The starting design is a nanobody set against a helical face of a bacterial group 1 truncated hemoglobin. Every structure and every effect on binding described here is computed, not measured.

Target sequence: MGSAKRAEYEEMGGQVILEHISKVFYDKIYEDPWLKQYFVNVPQEHIERQQVMFMQAALGGENLYCGQTPPAAHKHMYITDDLYRARQVLLDEAFVECNASQNLIEKWLRIDDAFFNRIVKASPQDCQVRYKSDTILDFPRPLH

Starting nanobody: EVQLVESGGGLVQAGGSLRLSCVASGITVSSSHLAWYRQPPGNERDWVATIGLVTKWYADSVKGRFTVSRDNAKNTLYLQMNSLEPEDTATYYCWDEGRDIWGQGTLVTVSS

In silico complex, binder last:
């Protein structure tokens, strides 16, 4: 079971494709006028590494991820349906640019979808700070 | 000029099926991010499904019952709706995300 999952992971491109997709994806996020505001004090390379480590553990690669669950990592962010869909548009573009296999795309989206309802919030009041000095992040869509 | 024209709505019994169409002009469906939204009577417009270049996403309320697809030769977006419930009653709209352009909508009524 584990070795079959690992073999499929390697066939999809393994760590190399995850690094490529994550870089292209976060390049787009850090340039997006709305999404970038949620990452002001987060170094891009750090979040890319977290994404790669999380995804490879979930897809059958090395299990080196020691971070928080997606809901716990996002509890301080007012993520609406619209913001999440804006993120998904950028991910779709990254898949195209990186020539991601259909198998990888389907598995990646299944992983994202498993956390969707626990990350997206109906109100800023549904958010929680991660620690006492933390702030709730809530940015309206910028006008162009 | 970009236009989106929905069709295929109608009256259907619970458990039934319908296929909605959205014919596009002025854009190429295969290279666009397009979505289906619905507005139940007296309510706000709700997201239903999105089709990207290589991805598809669905609202939880329609997963497993609705399928978004496209026909590039006809420049048309589809929404296949199966196992319809009275709660699916709404006017259904297609939307071009990049250009913020909406169709005029097609009414779907699901009777119990």
């Amino acid at each position: 079971m584990g070795s079959a999952k690992r073999a499929e992971y390697e066939e999809m491109g393994g760590q190399v494709i995850l690094e490529h997709i994550s870089k292209v994806f976060y390049d787009k996020i850090y340039e997006d006028p709305w999404l970038k505001q949620y990452f002001v004090n987060v170094p891009q390379e750090h979040i890319e590494r977290q994404q790669v480590m999380f995804m490879q553990a979930a897809l059958g690669g090395e299990n080196l991820y020691c971070g928080q669950t997606p809901p716990a990592a996002h509890k301080h962010m007012y993520i609406t349906d619209d913001l999440y869909r804006a993120r998904q548009v950028l991910l779709d573009e990254a898949f195209v640019e990186c020539n991601a296999s259909q198998n990888l795309i389907e598995k990646w989206l299944r992983i994202d979808d498993a956390f969707f309802n626990r990350i997206v919030k109906a109100s800023p009041q549904d958010c929680q700070v991660r620690y006492k000095s933390d702030t709730i992040l809530d940015f309206p869509r910028p006008l162009h | 000029e970009v236009q989106l024209v929905e069709s295929g709505g109608g009256l259907v019994q619970a458990g039934g099926s319908l296929r909605l169409s959205c014919v596009a002009s002025g854009i190429t469906v295969s290279s666009s991010h397009l979505a289906w939204y619905r507005q139940p009577p007296g309510n706000e417009r709700d997201w239903v499904a999105t089709i990207g270049l290589v991805t598809k996403w669905y609202a939880d309320s329609v997963k497993g019952r609705f399928t978004v697809s496209r026909d590039n030769a006809k420049n048309t977006l589809y929404l296949q709706m199966n196992s319809l419930e009275p709660e699916d009653t709404a006017t259904y709209y297609c939307w071009d995300e990049g250009r913020d352009i909406w169709g005029q909508g097609t009414l779907v009524t699901v009777s119990s």

Residues are numbered sequentially along each chain, not by an antibody scheme. The nanobody's CDR2 gathers around target D92, which hydrogen bonds to the backbone of L53, V54 and T55 and to the side chains of T55 and CDR1's H33. The same loop rests on a hydrophobic patch formed by target F95, V96, I105 and L109, while binder W57 lies against target Q88. From the framework, Y37 and W47 meet target R85, K63 pairs with target D113, and D60 hydrogen bonds to target N117.

## Variant 1: L53I/G98R

Binder L53 rests against target D92 and V96, while G98 in CDR3 has no lasting contact. With L53I/G98R the design scores above the start and becomes the current lead. I53 keeps the backbone bond to D92 and the contact with V96, and binder Y37 now leans on target R85. R98 finds no stable partner here. The contacts do not clearly explain the gain, and either substitution could be responsible.

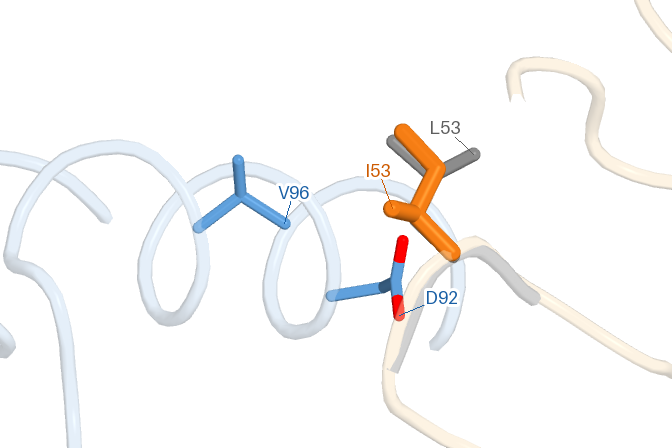
L53I beside target D92 and V96, with the old side chain gray, the new one orange and target residues blue. Dashes in these pictures mark polar contacts in a single prediction; the discussion ignores those that don't recur across predictions.

## Variant 2: I53N

I53N puts a polar amide where isoleucine touches target V96. The predicted effect is negative. N53 still reaches V96 and adds a hydrogen bond to target D92, but binder Y37 and W57 lose their packing against target R85 and L109, respectively. The extra bond probably does not repay the cost of removing water from an amide beside a hydrophobic surface.

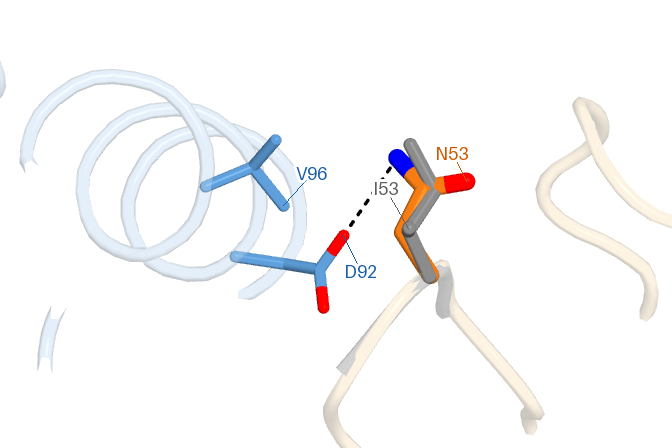
I53N with target D92 and V96.

## Variant 3: T55K/W57S

Binder T55 bonds to target D92 and touches F95 and L109, and W57 covers target Q88 and L109. The T55K/W57S variant is far less likely to bind, by the model. The nanobody shifts, K55 trades the D92 bonds for a salt bridge with target D113, and S57 holds on to nothing. One new charge pair seems a poor exchange for those bonds and the tryptophan's broad surface.

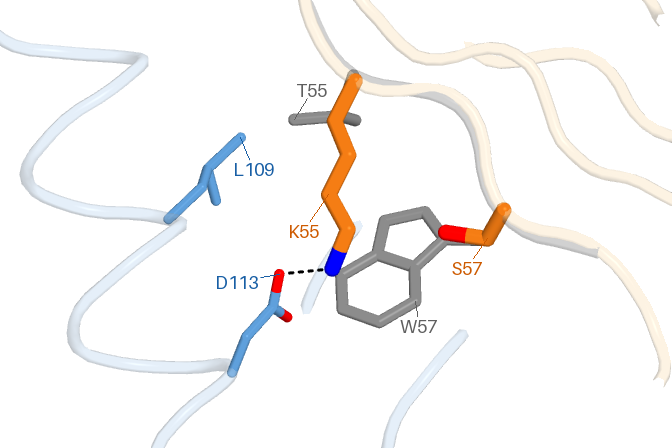
T55K/W57S near target L109 and D113, with the old binder laid onto the new pose.

## Variant 4: I53L/W57F

I53L/W57F restores leucine beside target V96 and shrinks the ring lying on target Q88 and L109. The pair is expected to reduce affinity. F57 touches both of the tryptophan's partners, yet binder D60 loses its bond to target N117 and Y37 its packing against target R85. A smaller ring may seat the framework differently, though the reversal at 53 could also account for the loss.

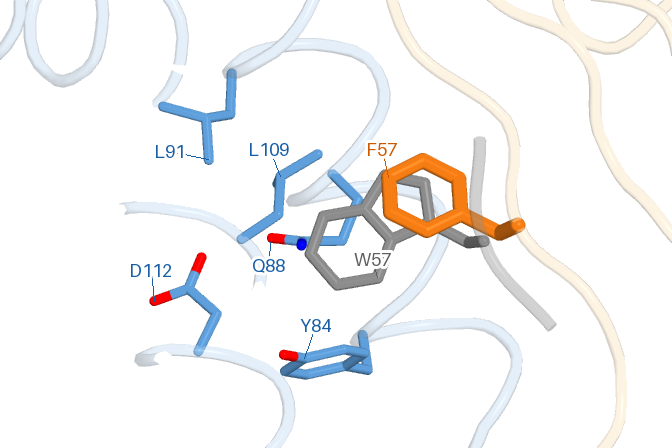
W57F among target Y84, Q88, L91, L109 and D112.

## Variant 5: I53T/T55K

I53T/T55K changes two binder residues that hold target D92 and touch the hydrophobic patch. It scores far below the current lead, and the model cannot place the nanobody reliably. Both variants carrying K55 fare badly, which suggests that a long, charged chain fits poorly there, although neither tests it alone.

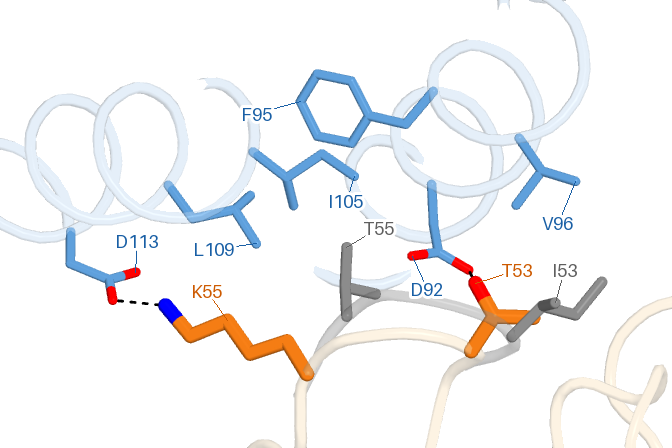
I53T/T55K with target D92, F95, V96, I105, L109 and D113.

## Variant 6: I53R/V54F

Binder I53 and V54 share target V96, and V54 also reaches target I105. The predicted effect of I53R/V54F is strongly negative. No dependable binding arrangement emerges, so there are no new contacts to interpret. Adding both charge and bulk may keep the loop's backbone from approaching target D92.

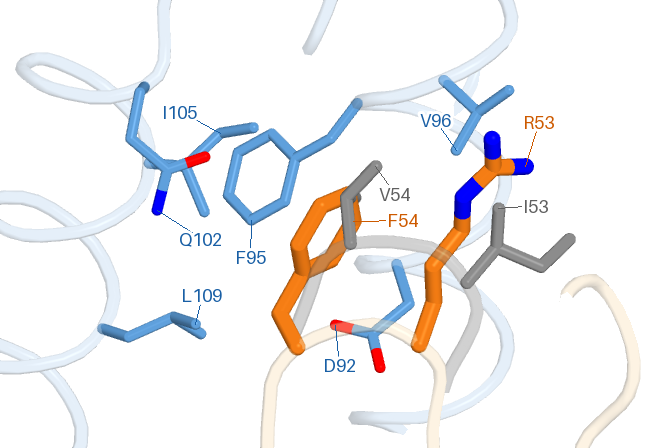
I53R/V54F with target D92, F95, V96, Q102, I105 and L109.

## Variant 7: G52Y/E97L

Binder G52 only grazes target D92, while E97 in CDR3 forms a salt bridge with target R141. By the model, G52Y/E97L is much less likely to bind. The nanobody's position becomes uncertain. A tyrosine may crowd the start of the loop, or the salt bridge may be missed, and this variant cannot separate the two.

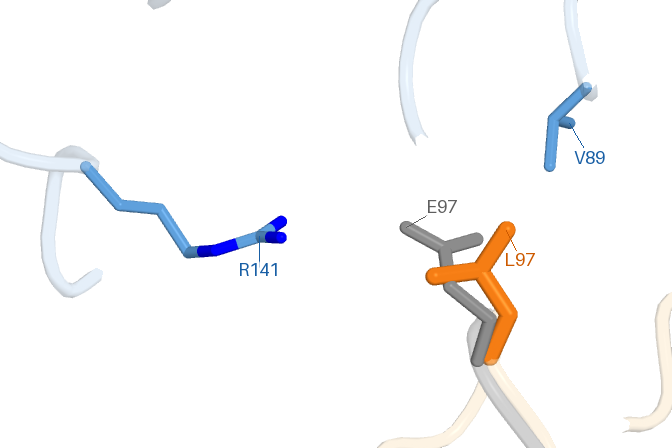
E97L near target V89 and R141, with the variant laid onto the earlier design's pose.

## Variant 8: V54F/K56W

V54F/K56W puts aromatic rings in place of a valine touching target V96 and I105 and a lysine that just brushes target L109. It scores below the current lead. F54 spreads onto target F95 and D92, while W56 finds no regular contact. The nanobody shifts, losing the backbone bonds from positions 54 and 55 to D92 and the hold of Y37 on target R85. The wider hydrophobic contact appears to come at the expense of hydrogen bond geometry.

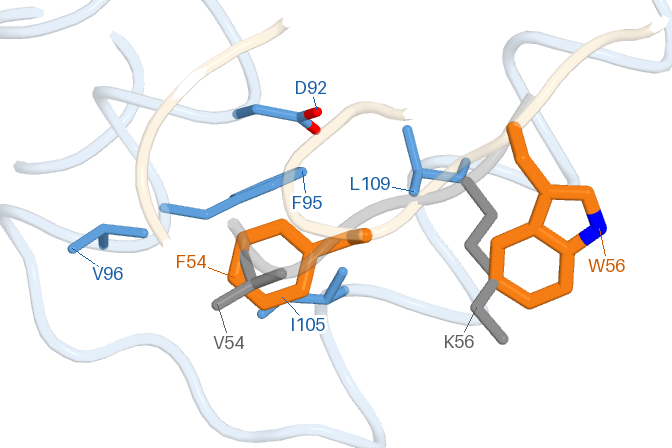
V54F/K56W with target D92, F95, V96, I105 and L109.

## Variant 9: E97L/D100G

E97L/D100G removes two acids from CDR3: E97, paired with target R141, and D100, which has no consistent partner. This is expected to enhance affinity, and the variant becomes the current lead. L97 gives up the salt bridge and settles against target R85 and V89, while binder Y37 stops packing against R85. Leucine plausibly suits the valine and the arginine's hydrocarbon stem, though D100G may contribute. Since E97L is tolerated here, G52Y is the likelier culprit in variant 7.

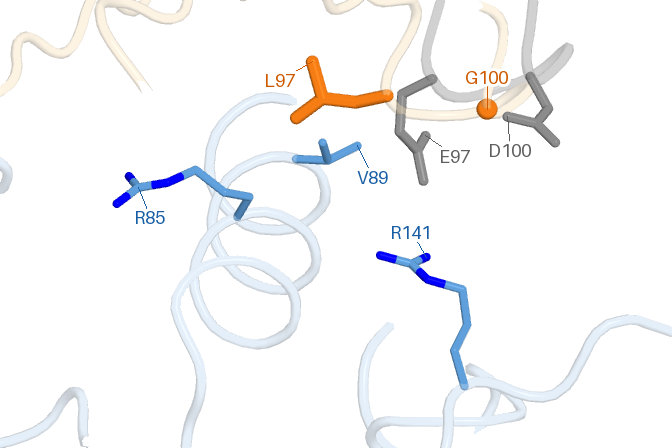
E97L/D100G with target R85, V89 and R141.

## Variant 10: T55L/K56I

T55L/K56I makes two binder neighbors hydrophobic: the threonine bonded to target D92 and the lysine at the edge of target L109. The variant scores far below the current lead, with no trustworthy placement on the target. Leucine may be too large for a position whose backbone sits so close to D92, but losing the lysine could also matter.

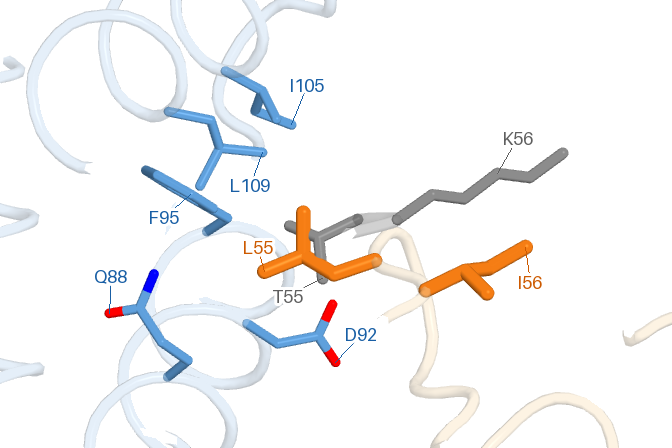
T55L/K56I with target Q88, D92, F95, I105 and L109.

## Variant 11: H33F

Binder H33 lies against target V89 and hydrogen bonds to target D92. H33F is expected to reduce affinity sharply. The phenyl ring still touches V89, D92 and nearby E93, but it cannot make the bond, and binder L97 loses contact with target R85. The likely problem is a nonpolar ring covering a carboxylate that has just lost a partner.

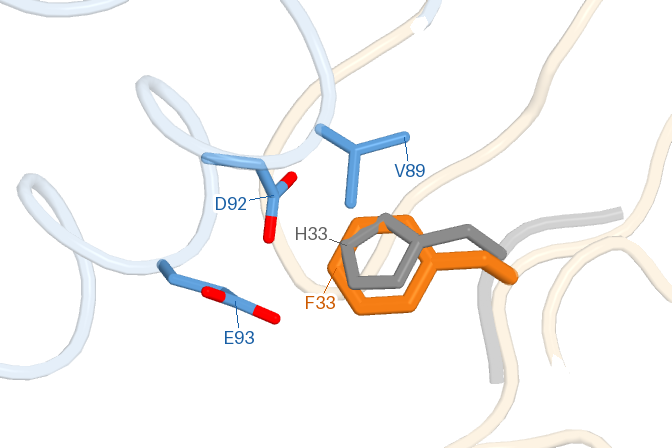
H33F against target V89, D92 and E93.

## Variant 12: G52R

G52R places a long, positive side chain where glycine makes only glancing contact with target D92. The predicted effect is large and negative, and the model settles on no clear complex. Whatever attraction the nearby acid offers, the loop probably needs the space or the backbone freedom that glycine provides.

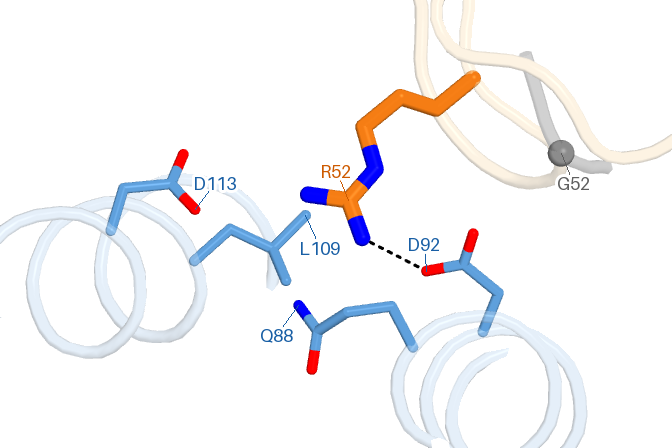
G52R with target Q88, D92, L109 and D113.

## Variant 13: T55A

T55A trims a side chain that hydrogen bonds to target D92 and touches target F95 and L109. The variant is more likely to bind, by the model, and takes over as the current lead. A55 retains only the backbone bond to D92, and a new hydrogen bond appears between binder T50 and target Q88. A smaller residue may let the loop sit more comfortably, which would also fit the poor results with lysine and leucine here.

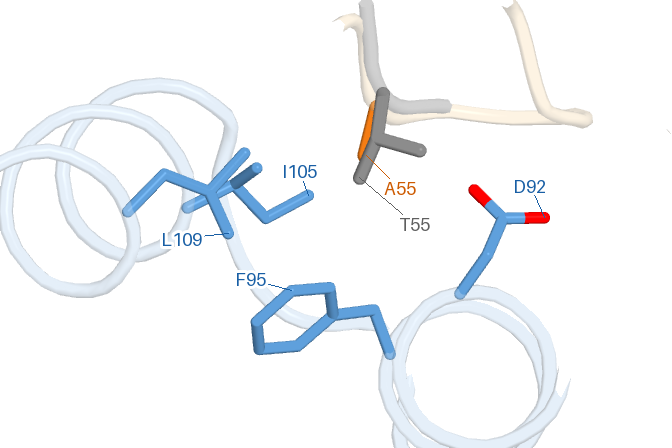
T55A with target D92, F95, I105 and L109.

## Variant 14: G52K/W57V

G52K/W57V enlarges the glycine next to target D92 and shortens the residue spanning target Q88 and L109. It scores far below the current lead, and its binding geometry is unresolved. The result matches those for other large residues at 52, but removing the tryptophan may be damaging in itself.

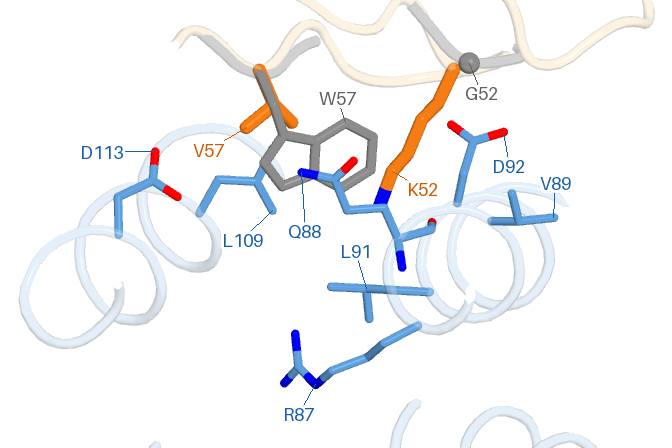
G52K/W57V laid onto the earlier design's pose, with target R87, Q88, V89, L91, D92, L109 and D113.

## Variant 15: W57A

W57A removes the indole from target Q88 and L109, with no other substitution. The model makes this design much less likely to bind. A57 maintains no contact, and the bond from binder T50 to Q88 disappears too. The broad ring probably both buries surface and helps hold that glutamine in position.

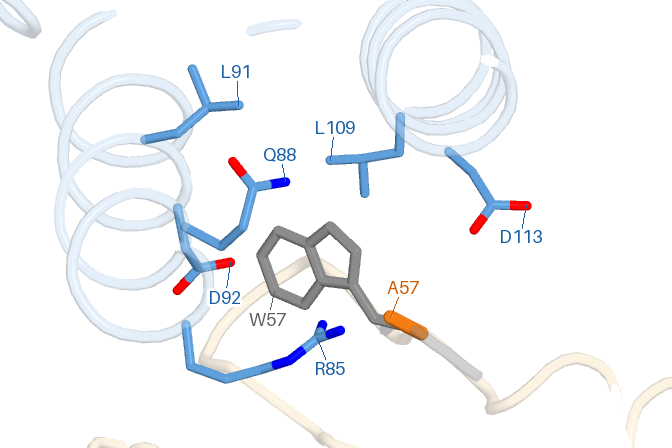
W57A with target R85, Q88, L91, D92, L109 and D113.

## Variant 16: K56S

Binder K56 has only a marginal contact with target L109. The predicted effect of K56S is negative. Serine is just as peripheral, and binder V54 even gains a contact with target F95, so the contacts do not explain the decline.

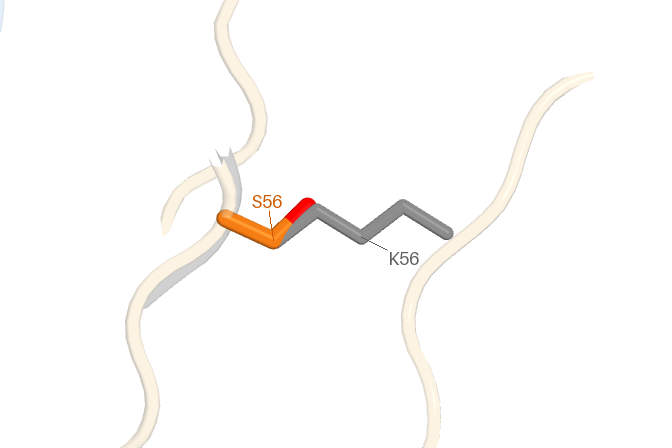
K56S, with no target residue close enough to be drawn.

## Variant 17: I53V/A55T

I53V/A55T shortens the isoleucine on target V96 and restores threonine where alanine meets target D92 through its backbone alone. The variant scores below the current lead. V53 keeps the same partners and T55 recovers its earlier contacts, but the hydrogen bonds from binder T50 to target Q88 and from binder Y37 to target D81 are lost. This agrees with a preference for alanine at 55, although I53V may share the blame.

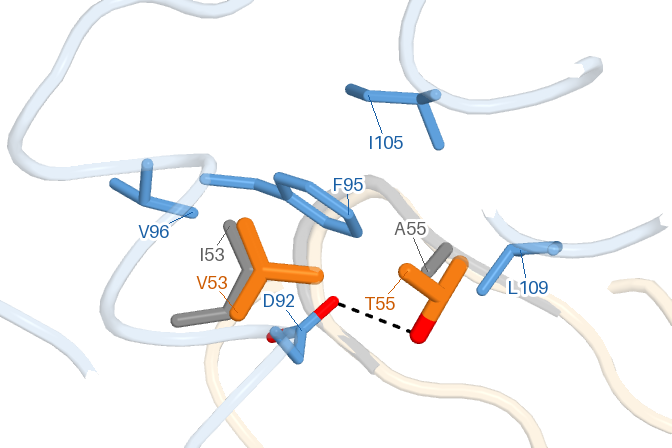
I53V/A55T with target D92, F95, V96, I105 and L109.

## Variant 18: A55V/W57A

A55V/W57A adds bulk beside target D92 while taking the ring off target Q88 and L109. It is expected to reduce affinity greatly. V55 keeps the backbone bond and touches target D92, F95 and L109, but A57 is out of contact, and the bonds to target D81 and Q88 vanish. W57A alone already causes a large drop, so we learn only that valine does not rescue it.

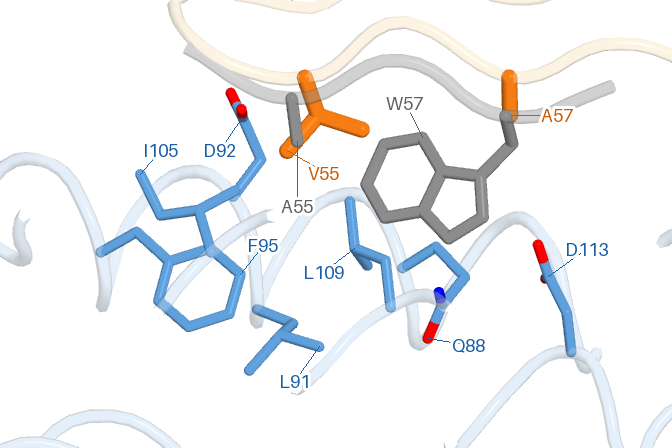
A55V/W57A with target Q88, L91, D92, F95, I105, L109 and D113.

## The resulting design

The best design is variant 13, which carries L53I/T55A/E97L/G98R/D100G. It scores far above the start, and its interface is predicted with confidence.

Final nanobody: EVQLVESGGGLVQAGGSLRLSCVASGITVSSSHLAWYRQPPGNERDWVATIGIVAKWYADSVKGRFTVSRDNAKNTLYLQMNSLEPEDTATYYCWDLRRGIWGQGTLVTVSS

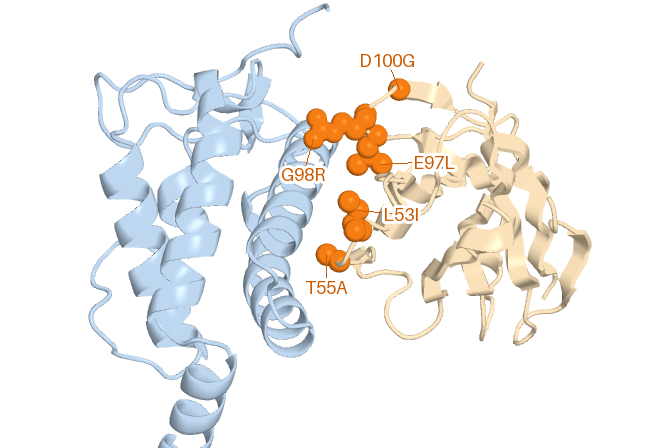
The whole final complex, with the target pale blue, the binder pale orange and side chains that differ from the start as orange spheres.

## What this target wants

The predictions favor a binder organized around target D92, with hydrogen bonds from H33 and from the backbone of positions 53 to 55. Compact side chains seem to preserve that arrangement best: glycine at 52, isoleucine and valine at 53 and 54 against target V96 and I105, and alanine at 55, even though threonine touches more. Bulk is favored at binder position 57, where tryptophan covers target Q88 and L109. Lysine is preferred to serine at 56, for no evident reason.

Around this core, the favored design sets L97 against target R85 and V89. Its R98, initially without a partner, touches V89 and forms a salt bridge with target E93, though neither of these CDR3 substitutions is tested alone. Binder Y37, T50, D60 and K63 supply polar links to target D81, Q88, N117 and D113, respectively.

The predictions argue against large residues at binder position 52, a small one at 57, phenylalanine at 33 and asparagine at 53. On the weaker evidence of paired substitutions, they also disfavor an aromatic ring at 54 and long side chains at 55. An added salt bridge or hydrophobic contact is unlikely to help if it pulls the CDR2 backbone away from target D92.